# Designing a minibinder for ribosomal protein eL33

The target is large ribosomal subunit protein eL33 from the TACK group.

Target sequence: MSITVLKGSTGIIINYRRAKHDQKTNEILIKFPGINSEKTAAKLIGKKIIWESPKGKRIKGKIVATHGKKGTLRARMEKGIPGEAIGGQVILY

Starting minibinder: DEEEEESLEEIQRLLREFQAFRRELSREPKPKGKVKLVERYLERNKRRYKRYKKNGDANDDAVEWYQTIENALERMLERVKERLKNQ

Backbone model:
């Protein structure tokens, strides 16, 4: 068994990364089950993710940095993520 | 390790239930109804978290995920309440 996160693994969008006066809805914080440390999370930097809306809209993005010490990751999406996506899933592809 | 497997199973169960809730929420057409659904689910999640902590040594990863889901629910509630206010 490897600690490597495989293509197809799912994570969850936990919040926008955001400043309160700057509505950068394309920067988000995400977390994957099993990724619990900064070192493990760092292995995912550069990997691609996708979010799919209930209507089938797909927004691609990339993991760009770690965030904190407990495995949270920062991602930059190609388009702004709607508020209804908070709590939704992202998929590594 | 058995402890890691048990905590991962709990986290996955929590996430599966959360995604099912999100689907139920998406089917509710009225903002007032959405607020009630989120409030009930938030309260239920807090009780589940409290029970989880009481039944044995809480795993730090699972505790973090309970808090992550609670924070997401609070943000969802805030957004739906804003829609109700603007109606």
């Amino acid at each position: 068994m490897s600690i490597t996160v495989l293509k197809g693994s799912t994570g969850i969008i936990i919040n926008y990364r955001r400043a309160k006066h700057d509505q950068k809805t394309n920067e988000i914080l995400i977390k994957f089950p099993g990724i619990n440390s900064e070192k493990t999370a760092a292995k995912l930097i550069g990997k691609k993710i996708i979010w799919e809306s209930p209507k089938g809209k797909r927004i691609k993005g990339k993991i760009v940095a770690t965030h904190g010490k407990k495995g949270t990751l920062r991602a930059r999406m190609e388009k702004g993520i709607p508020g209804e996506a908070i709590g939704g899933q992202v998929i590594l592809y | 390790d058995e402890e890691e497997e048990e905590s991962l199973e709990e986290i996955q169960r929590l996430l599966r239930e959360f995604q099912a809730f999100r689907r139920e929420l998406s089917r509710e057409p009225k903002p007032k109804g959405k607020v009630k659904l989120v409030e009930r689910y938030l309260e239920r999640n807090k009780r589940r978290y409290k029970r989880y902590k009481k039944n044995g040594d809480a795993n730090d990863d699972a505790v973090e995920w309970y808090q992550t889901i609670e924070n997401a629910l609070e943000r969802m509630l805030e957004r739906v309440k804003e829609r109700l206010k603007n109606q």

All structures and binding outcomes here are computed predictions, not measurements.

## Helix 1 and the target surface around Gly87

Step 1. Relative to the starting design, our first incumbent, is L15M+R22K a tighter or a looser binder?

Prediction: Looser. In the binder's helix 1, Leu15 packs against target Ile12 and Pro33, while Arg22 hydrogen-bonds to the backbone of target Glu84 and Ile86 and lies over Gly87 and Gly88. The variant has no reliable modelled pose. Lysine keeps the charge without arginine's branched hydrogen-bonding tip, and methionine is more flexible than leucine, so either replacement could be responsible.

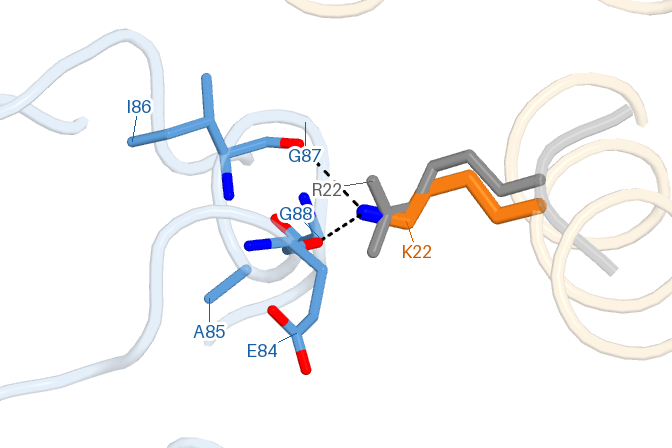
R22K beside target residues Glu84 to Gly88, with the old side chain gray, the new one orange and the target's residues blue. Each close-up shows one of several predicted models, with close polar atoms joined by dashes; the text goes by what most predictions agree on, which may be fewer bonds.

Step 2. Does R22S+T68E weaken binding?

Prediction: Yes, it does. Serine has little of binder Arg22's reach, and on helix 3, glutamate puts a charge where Thr68 rests against the target's nonpolar Ile14. Both are plausible costs, but the variant cannot be placed with confidence.

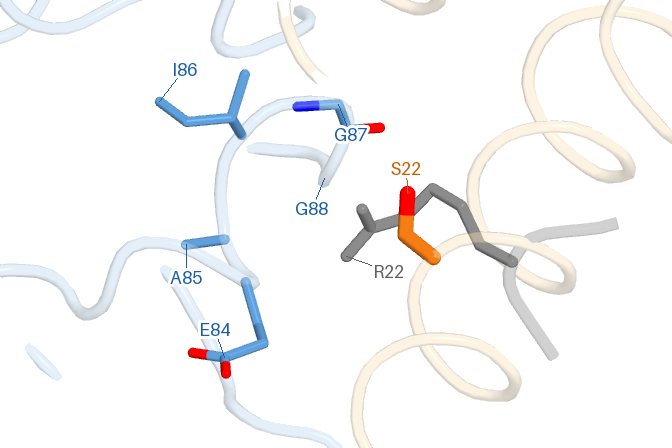
R22S with target residues Glu84 to Gly88.

Step 3. Does F18L+D61L affect how the binder binds the target?

Prediction: It seems to, with binding weakened. Binder Phe18 covers target Ile12 and Gly87, and binder Asp61, on helix 3, hydrogen-bonds to target Asn36. The leucines remove a flat ring and a hydrogen-bond acceptor together, and no dependable pose shows which matters more.

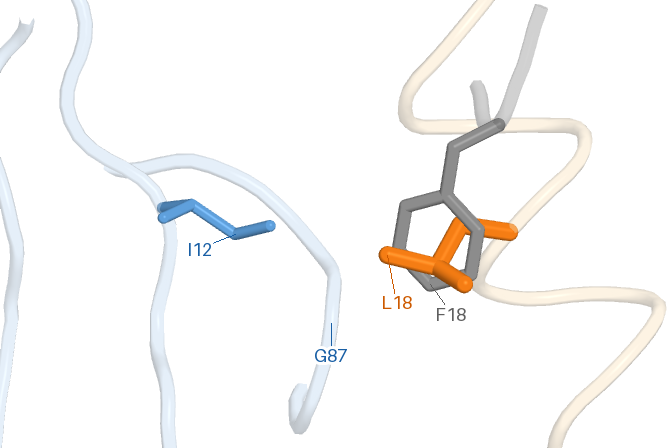
F18L with target Ile12 and Gly87.

Step 4. Is F18R a tighter or a looser binder than the incumbent?

Prediction: Much looser. Changed alone, this binder position is enough to leave the pose uncertain. A long, charged side chain probably fits poorly where a ring lay against target Ile12 and Gly87.

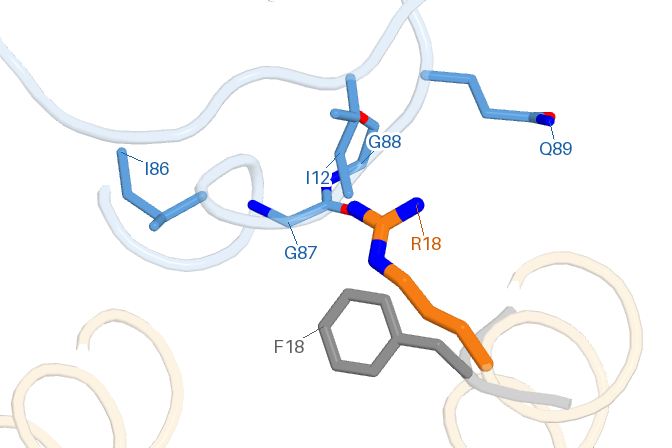
F18R, laid onto the earlier design's pose, with target Ile12 and Ile86 to Gln89.

## Helix 3 and the edges of the interface

Step 5. Does E64L+A72L weaken binding?

Prediction: Yes, greatly. On the binder's helix 3, Glu64 only grazes target Lys31 and Lys70, and Ala72 makes no consistent contact. Losing a negative charge near the lysines may hurt, or leucine may crowd position 72. Without a credible pose, both remain guesses.

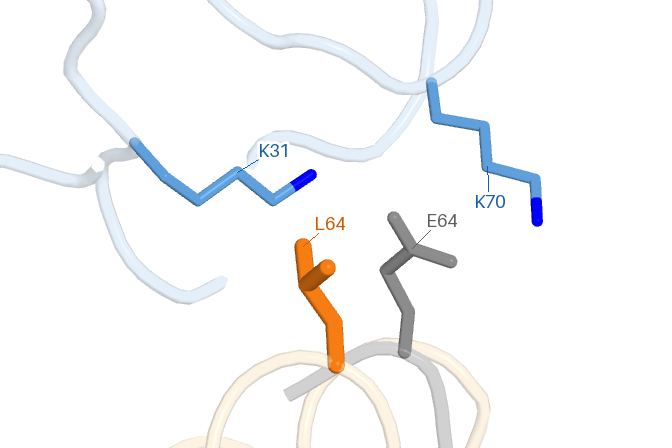
E64L with target Lys31 and Lys70.

Step 6. Does M76I+R79T affect binding?

Prediction: It doesn't appear to. Binder Ile76 brushes target Ile86 just as methionine does, while Thr79 gives up arginine's contact with target Gly83. That contact, toward the end of helix 3, seems dispensable here. The incumbent stays.

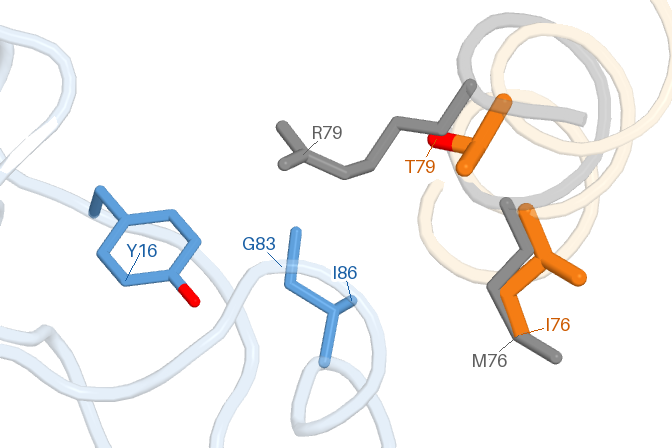
M76I+R79T with target Tyr16, Gly83 and Ile86.

Step 7. Does L8W+D61L make a tighter or a looser binder?

Prediction: Looser. Binder Leu8, early in helix 1, sits against target Pro33, where tryptophan may be too bulky. Leucine at binder position 61 again cannot hydrogen-bond to target Asn36. The pose is unresolved, and although both variants carrying D61L fare worse, neither isolates it.

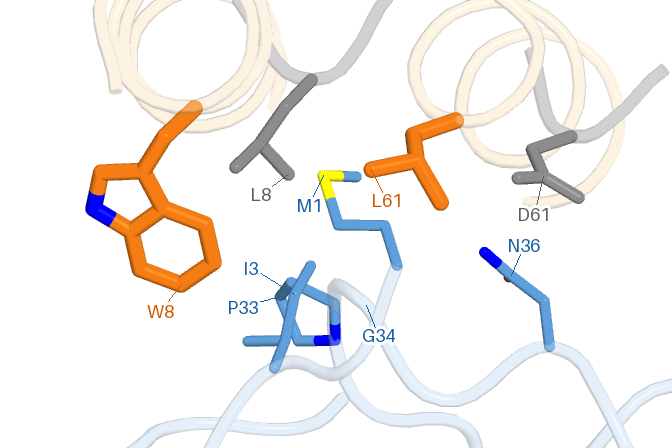
L8W+D61L with target Pro33, Gly34 and Asn36.

Step 8. Does I11M+Y49F weaken binding?

Prediction: No, it strengthens it, and this variant becomes the incumbent. Binder Ile11 in helix 1 scarcely reaches target Pro33, whereas the longer methionine packs against both Pro33 and Gly34. Binder position 49, in helix 2, has no steady target contact as either residue.

Elsewhere, binder Leu15 gains target Thr10, binder Arg23 gains target Pro54 and binder Arg75 gains target Ile86, while binder Arg79 leaves target Gly83. Methionine's reach is a reasonable explanation, but Y49F may contribute through the fold.

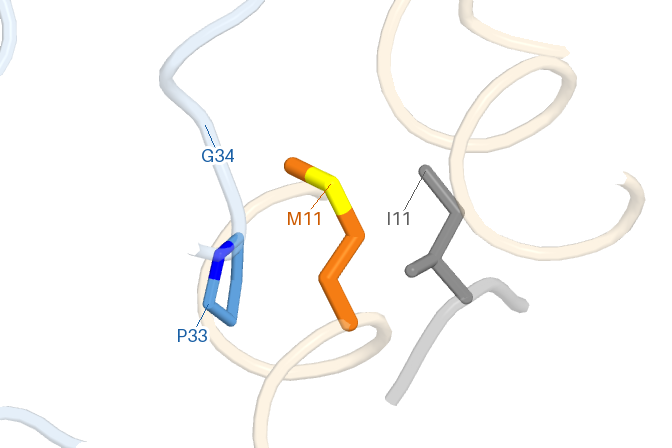
I11M with target Pro33 and Gly34.

Step 9. Does F18H+D61R affect binding?

Prediction: It doesn't appear to, so the incumbent stays. Binder His18 keeps a ring against target Ile12 and adds a hydrogen bond to the Gly87 backbone, while binder Gln19 loses its own bond there. Binder Arg61 still touches target Asn36, but without aspartate's hydrogen bond. Binder Gln12 picks up target Pro33, and the new contacts of binder Arg23 and Arg75 lapse. The gains and losses may simply cancel.

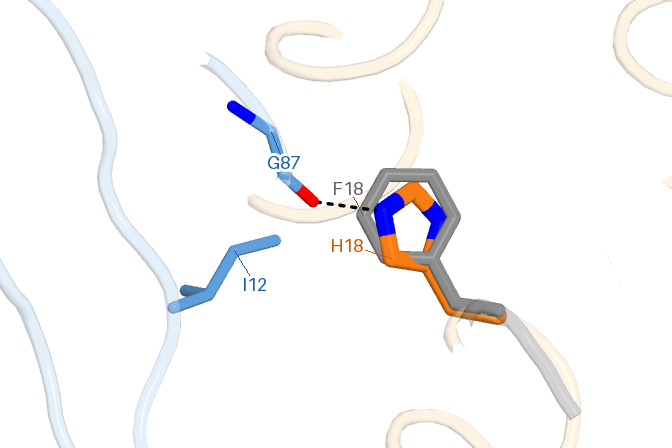
F18H with target Ile12 and Gly87.

## Along helix 1

Step 10. Is E5D a tighter or a looser binder than the incumbent?

Prediction: Looser. Neither side chain holds a contact with the target from this spot near the start of helix 1. Far away, binder Arg79 shifts from target Ile86 to Gly83, which hardly explains the result. Aspartate's lower preference for helices is one possible cause.

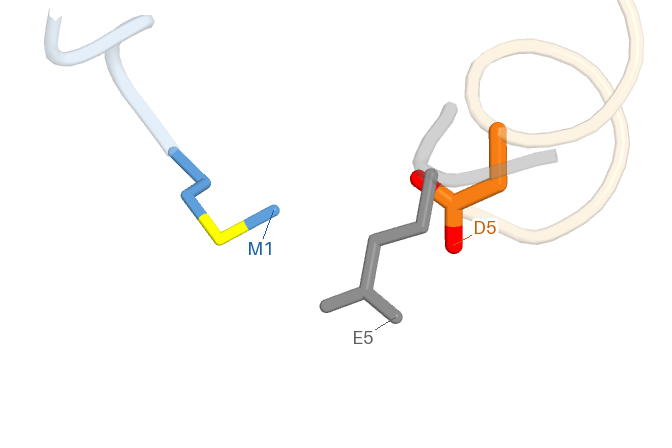
E5D with target Met1.

Step 11. Does F21W weaken binding?

Prediction: No, it strengthens it greatly, and W21 joins the incumbent. Neither ring makes a steady target contact, although binder Gln12 now meets target Pro33 and binder Arg22 meets target Pro54. The effect is presumably indirect: the larger ring may brace helix 1 within the binder, but the contacts do not establish this.

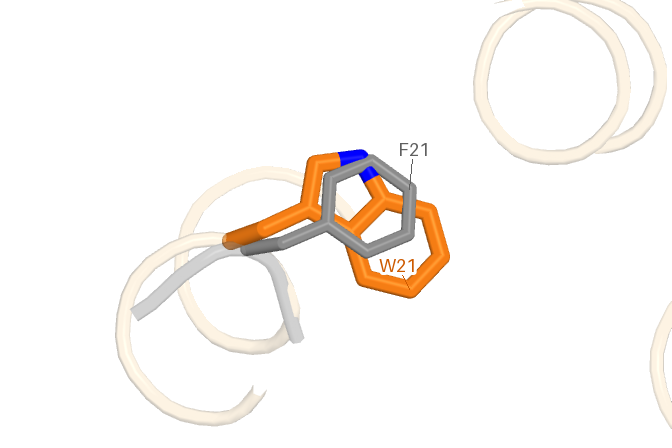
F21W, with no target residue close enough to be drawn.

## The Gly87 and Gly88 patch

Step 12. Does F18H+Q19M affect binding?

Prediction: It seems to, with binding improved, and both replacements are carried forward. Binder His18 stays against target Ile12 and hydrogen-bonds to the Gly87 backbone. Binder Met19 gives up glutamine's bond to that backbone, but extends its packing from target Gln89 to Ile12 and Gly88. Binder Arg22 recovers its backbone bonds to target Glu84 and Ile86, while it and Arg23 leave target Pro54.

Compare step 9, where histidine also takes over the Gly87 bond. The pair may work because histidine does the polar job, freeing position 19 for nonpolar packing, though neither replacement is tested alone.

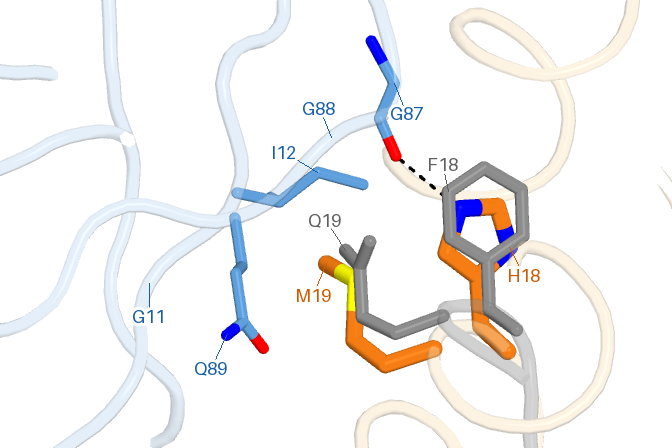
F18H+Q19M with target Gly11, Ile12 and Gly87 to Gln89.

Step 13. Is R22F a tighter or a looser binder than the incumbent?

Prediction: Much looser. Binder Phe22 packs against target Ile12 and Gly87, but cannot make arginine's backbone bonds to Glu84 and Ile86. Binder Leu8, Met11 and Gln12 also lose contacts with the target's Pro33 and Gly34, while binder Asp61 and Glu64 gain Gly34 and Asn36, respectively. This suggests that the binder shifts, and that in this setting the ring does not make up for the lost bonds.

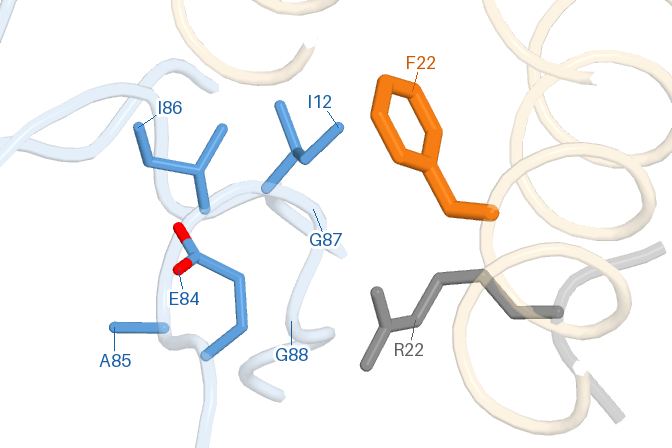
R22F with target Ile12 and Glu84 to Gly88.

Step 14. Does M19I+R22N weaken binding?

Prediction: Yes, greatly. Binder Ile19 keeps target Gln89 and gains Thr10, but loses methionine's contacts with Ile12 and Gly88. Binder Asn22 loses the backbone bonds and only skims target Gly87 and Gly88. Binder Gln12, Leu15 and Arg75 shed contacts too. Both shorter side chains probably leave this patch poorly covered.

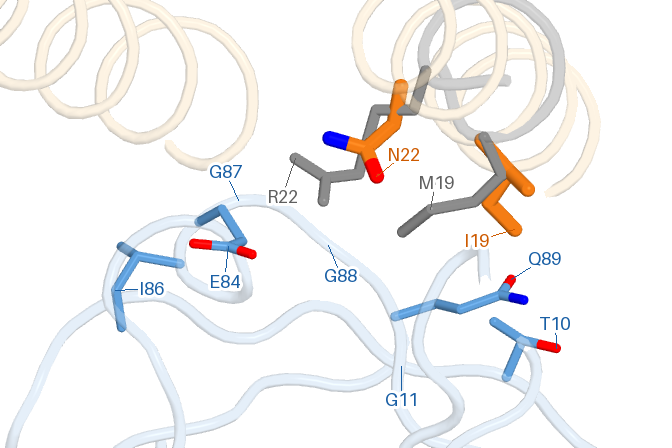
M19I+R22N with target Thr10, Gly11, Glu84 and Ile86 to Gln89.

Step 15. Does R22F+A72V affect binding?

Prediction: It seems to, with binding improved, and the pair enters the incumbent. Binder Phe22 again forfeits the backbone bonds, but now lies over target Gly87 and Gly88, whose lack of side chains suits a flat ring. On helix 3, binder Ala72 only grazes target Ile12 and Gly87, whereas valine packs against Ile12 and Ile14. Binder Leu15 loses target Gly11.

The only difference from step 13 is A72V, so valine earns the credit for turning that predicted loss into a gain. It plausibly fills a small hydrophobic gap and steadies the pose. Whether it would help alongside Arg22 is untested.

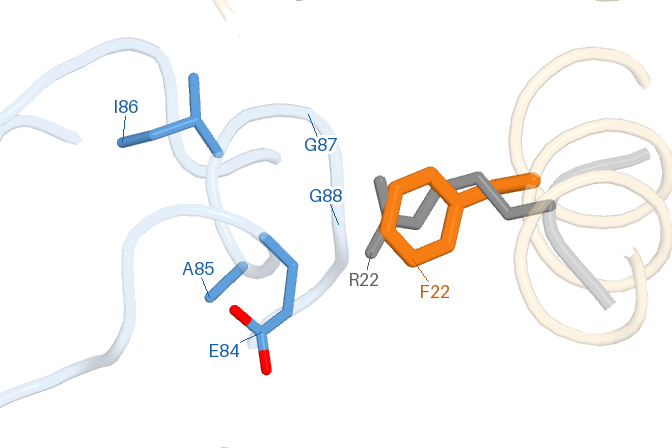
R22F with target residues Glu84 to Gly88.

## The surface around Ile12

Step 16. Does L15R+E64Q make a tighter or a looser binder?

Prediction: Much looser. Binder Leu15 sits among target Thr10, Ile12 and Pro33, a largely nonpolar setting that probably suits arginine badly. Binder Glu64 by now forms a salt bridge with target Lys70, which neutral glutamine cannot do. No trustworthy pose emerges, and the blame cannot be divided.

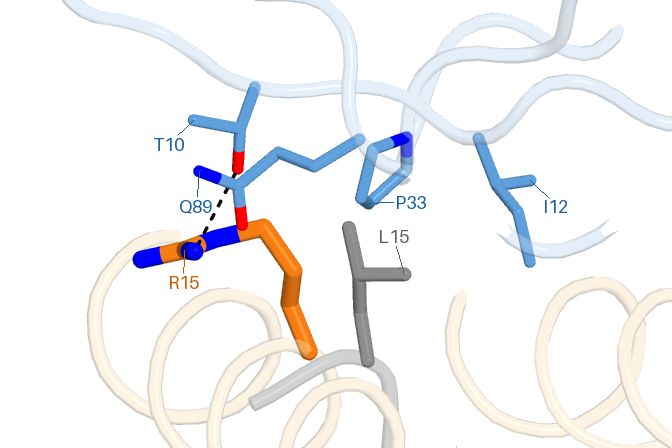
L15R with target Thr10, Ile12, Pro33 and Gln89.

Step 17. Does H18Y+R75K weaken binding?

Prediction: Yes, greatly. Binder Tyr18 retains target Ile12 and the Gly87 backbone bond, yet its neighbors Leu15 and Met19 lose target Ile12, and Met19 also loses Gly88. On helix 3, binder Lys75 keeps target Ile86 but lacks arginine's bond to the Ile14 backbone and its contact with Asn15. The larger ring may displace helix 1, the lysine may loosen helix 3, or both.

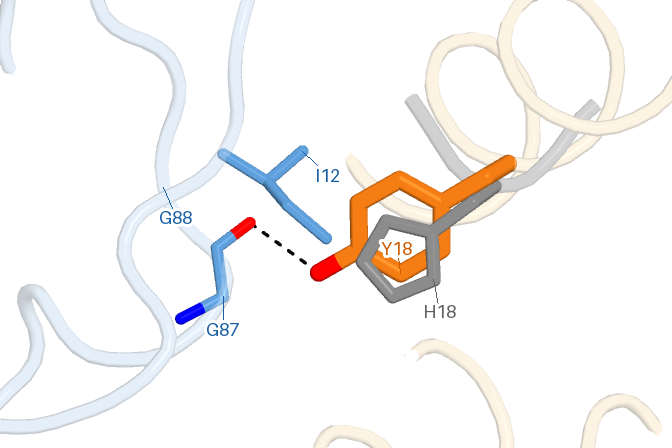
H18Y with target Ile12, Gly87 and Gly88.

Step 18. Does F22A+W65D affect binding?

Prediction: It seems to, with binding greatly weakened. Alanine removes the binder's ring over target Gly87 and Gly88. Aspartate puts a small, charged group in place of binder Trp65, which spans target Ile12, Lys31, Phe32 and Pro33 from helix 3. The variant has no convincing pose, as might be expected after losing both broad packing surfaces.

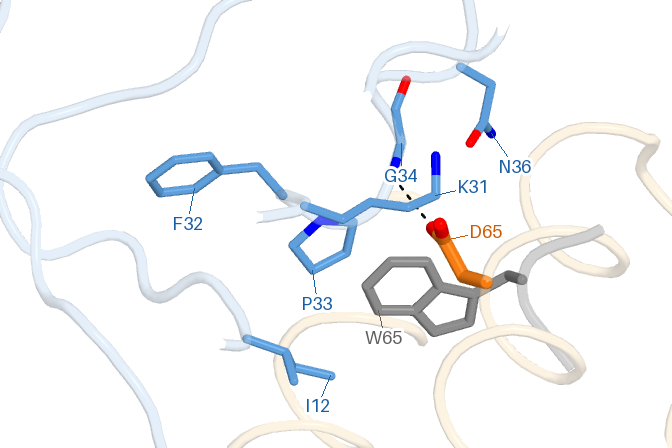
W65D with target Ile12, Lys31 to Gly34 and Asn36.

## What the target wants from a binder

The best design is the incumbent from step 15, carrying I11M+F18H+Q19M+F21W+R22F+Y49F+A72V. Its interface is confidently modelled, and it is predicted to bind far better than the start.

Final minibinder: DEEEEESLEEMQRLLREHMAWFRELSREPKPKGKVKLVERYLERNKRRFKRYKKNGDANDDAVEWYQTIENVLERMLERVKERLKNQ

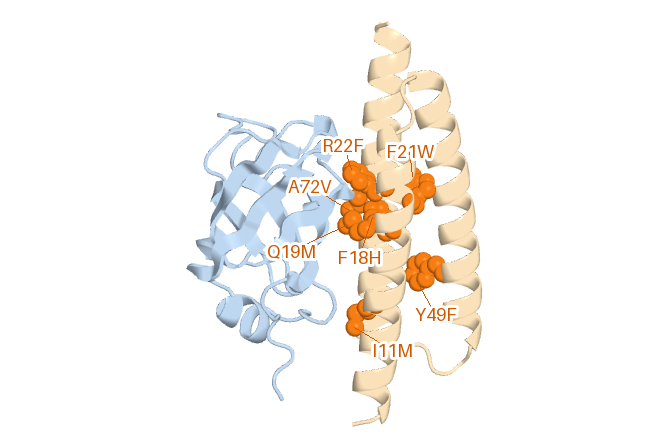
The whole final complex, with the target pale blue, the binder pale orange and the side chains that differ from the start as orange spheres.

The predictions favor nonpolar cover of target Ile12 and its surroundings, supplied by binder Leu15 and Met19 on helix 1 and Trp65 and Val72 on helix 3. Binder Met11 extends that cover to target Gly34. Beside target Gly87, they favor a compact ring at binder position 18, with histidine adding a backbone hydrogen bond. Binder position 22 appears to need either arginine's hydrogen bonds or phenylalanine's flat face, the latter favored only together with Val72.

Around this core, the favored design keeps polar partners: binder Asp61 for target Asn36, binder Glu64 for target Lys70, and binder Arg75 for the target's Ile14 backbone. Their individual worth is uncertain, since each is changed only in pairs. Away from the contact surface, binder Trp21 is strongly favored, and Glu5 is preferred to aspartate.

The predictions argue against arginine at binder position 18 and, less directly, against new charges at 15, 65 and 68 or short side chains at 22. They also warn against judging a replacement in only one setting, since its outcome can reverse with a change on another helix.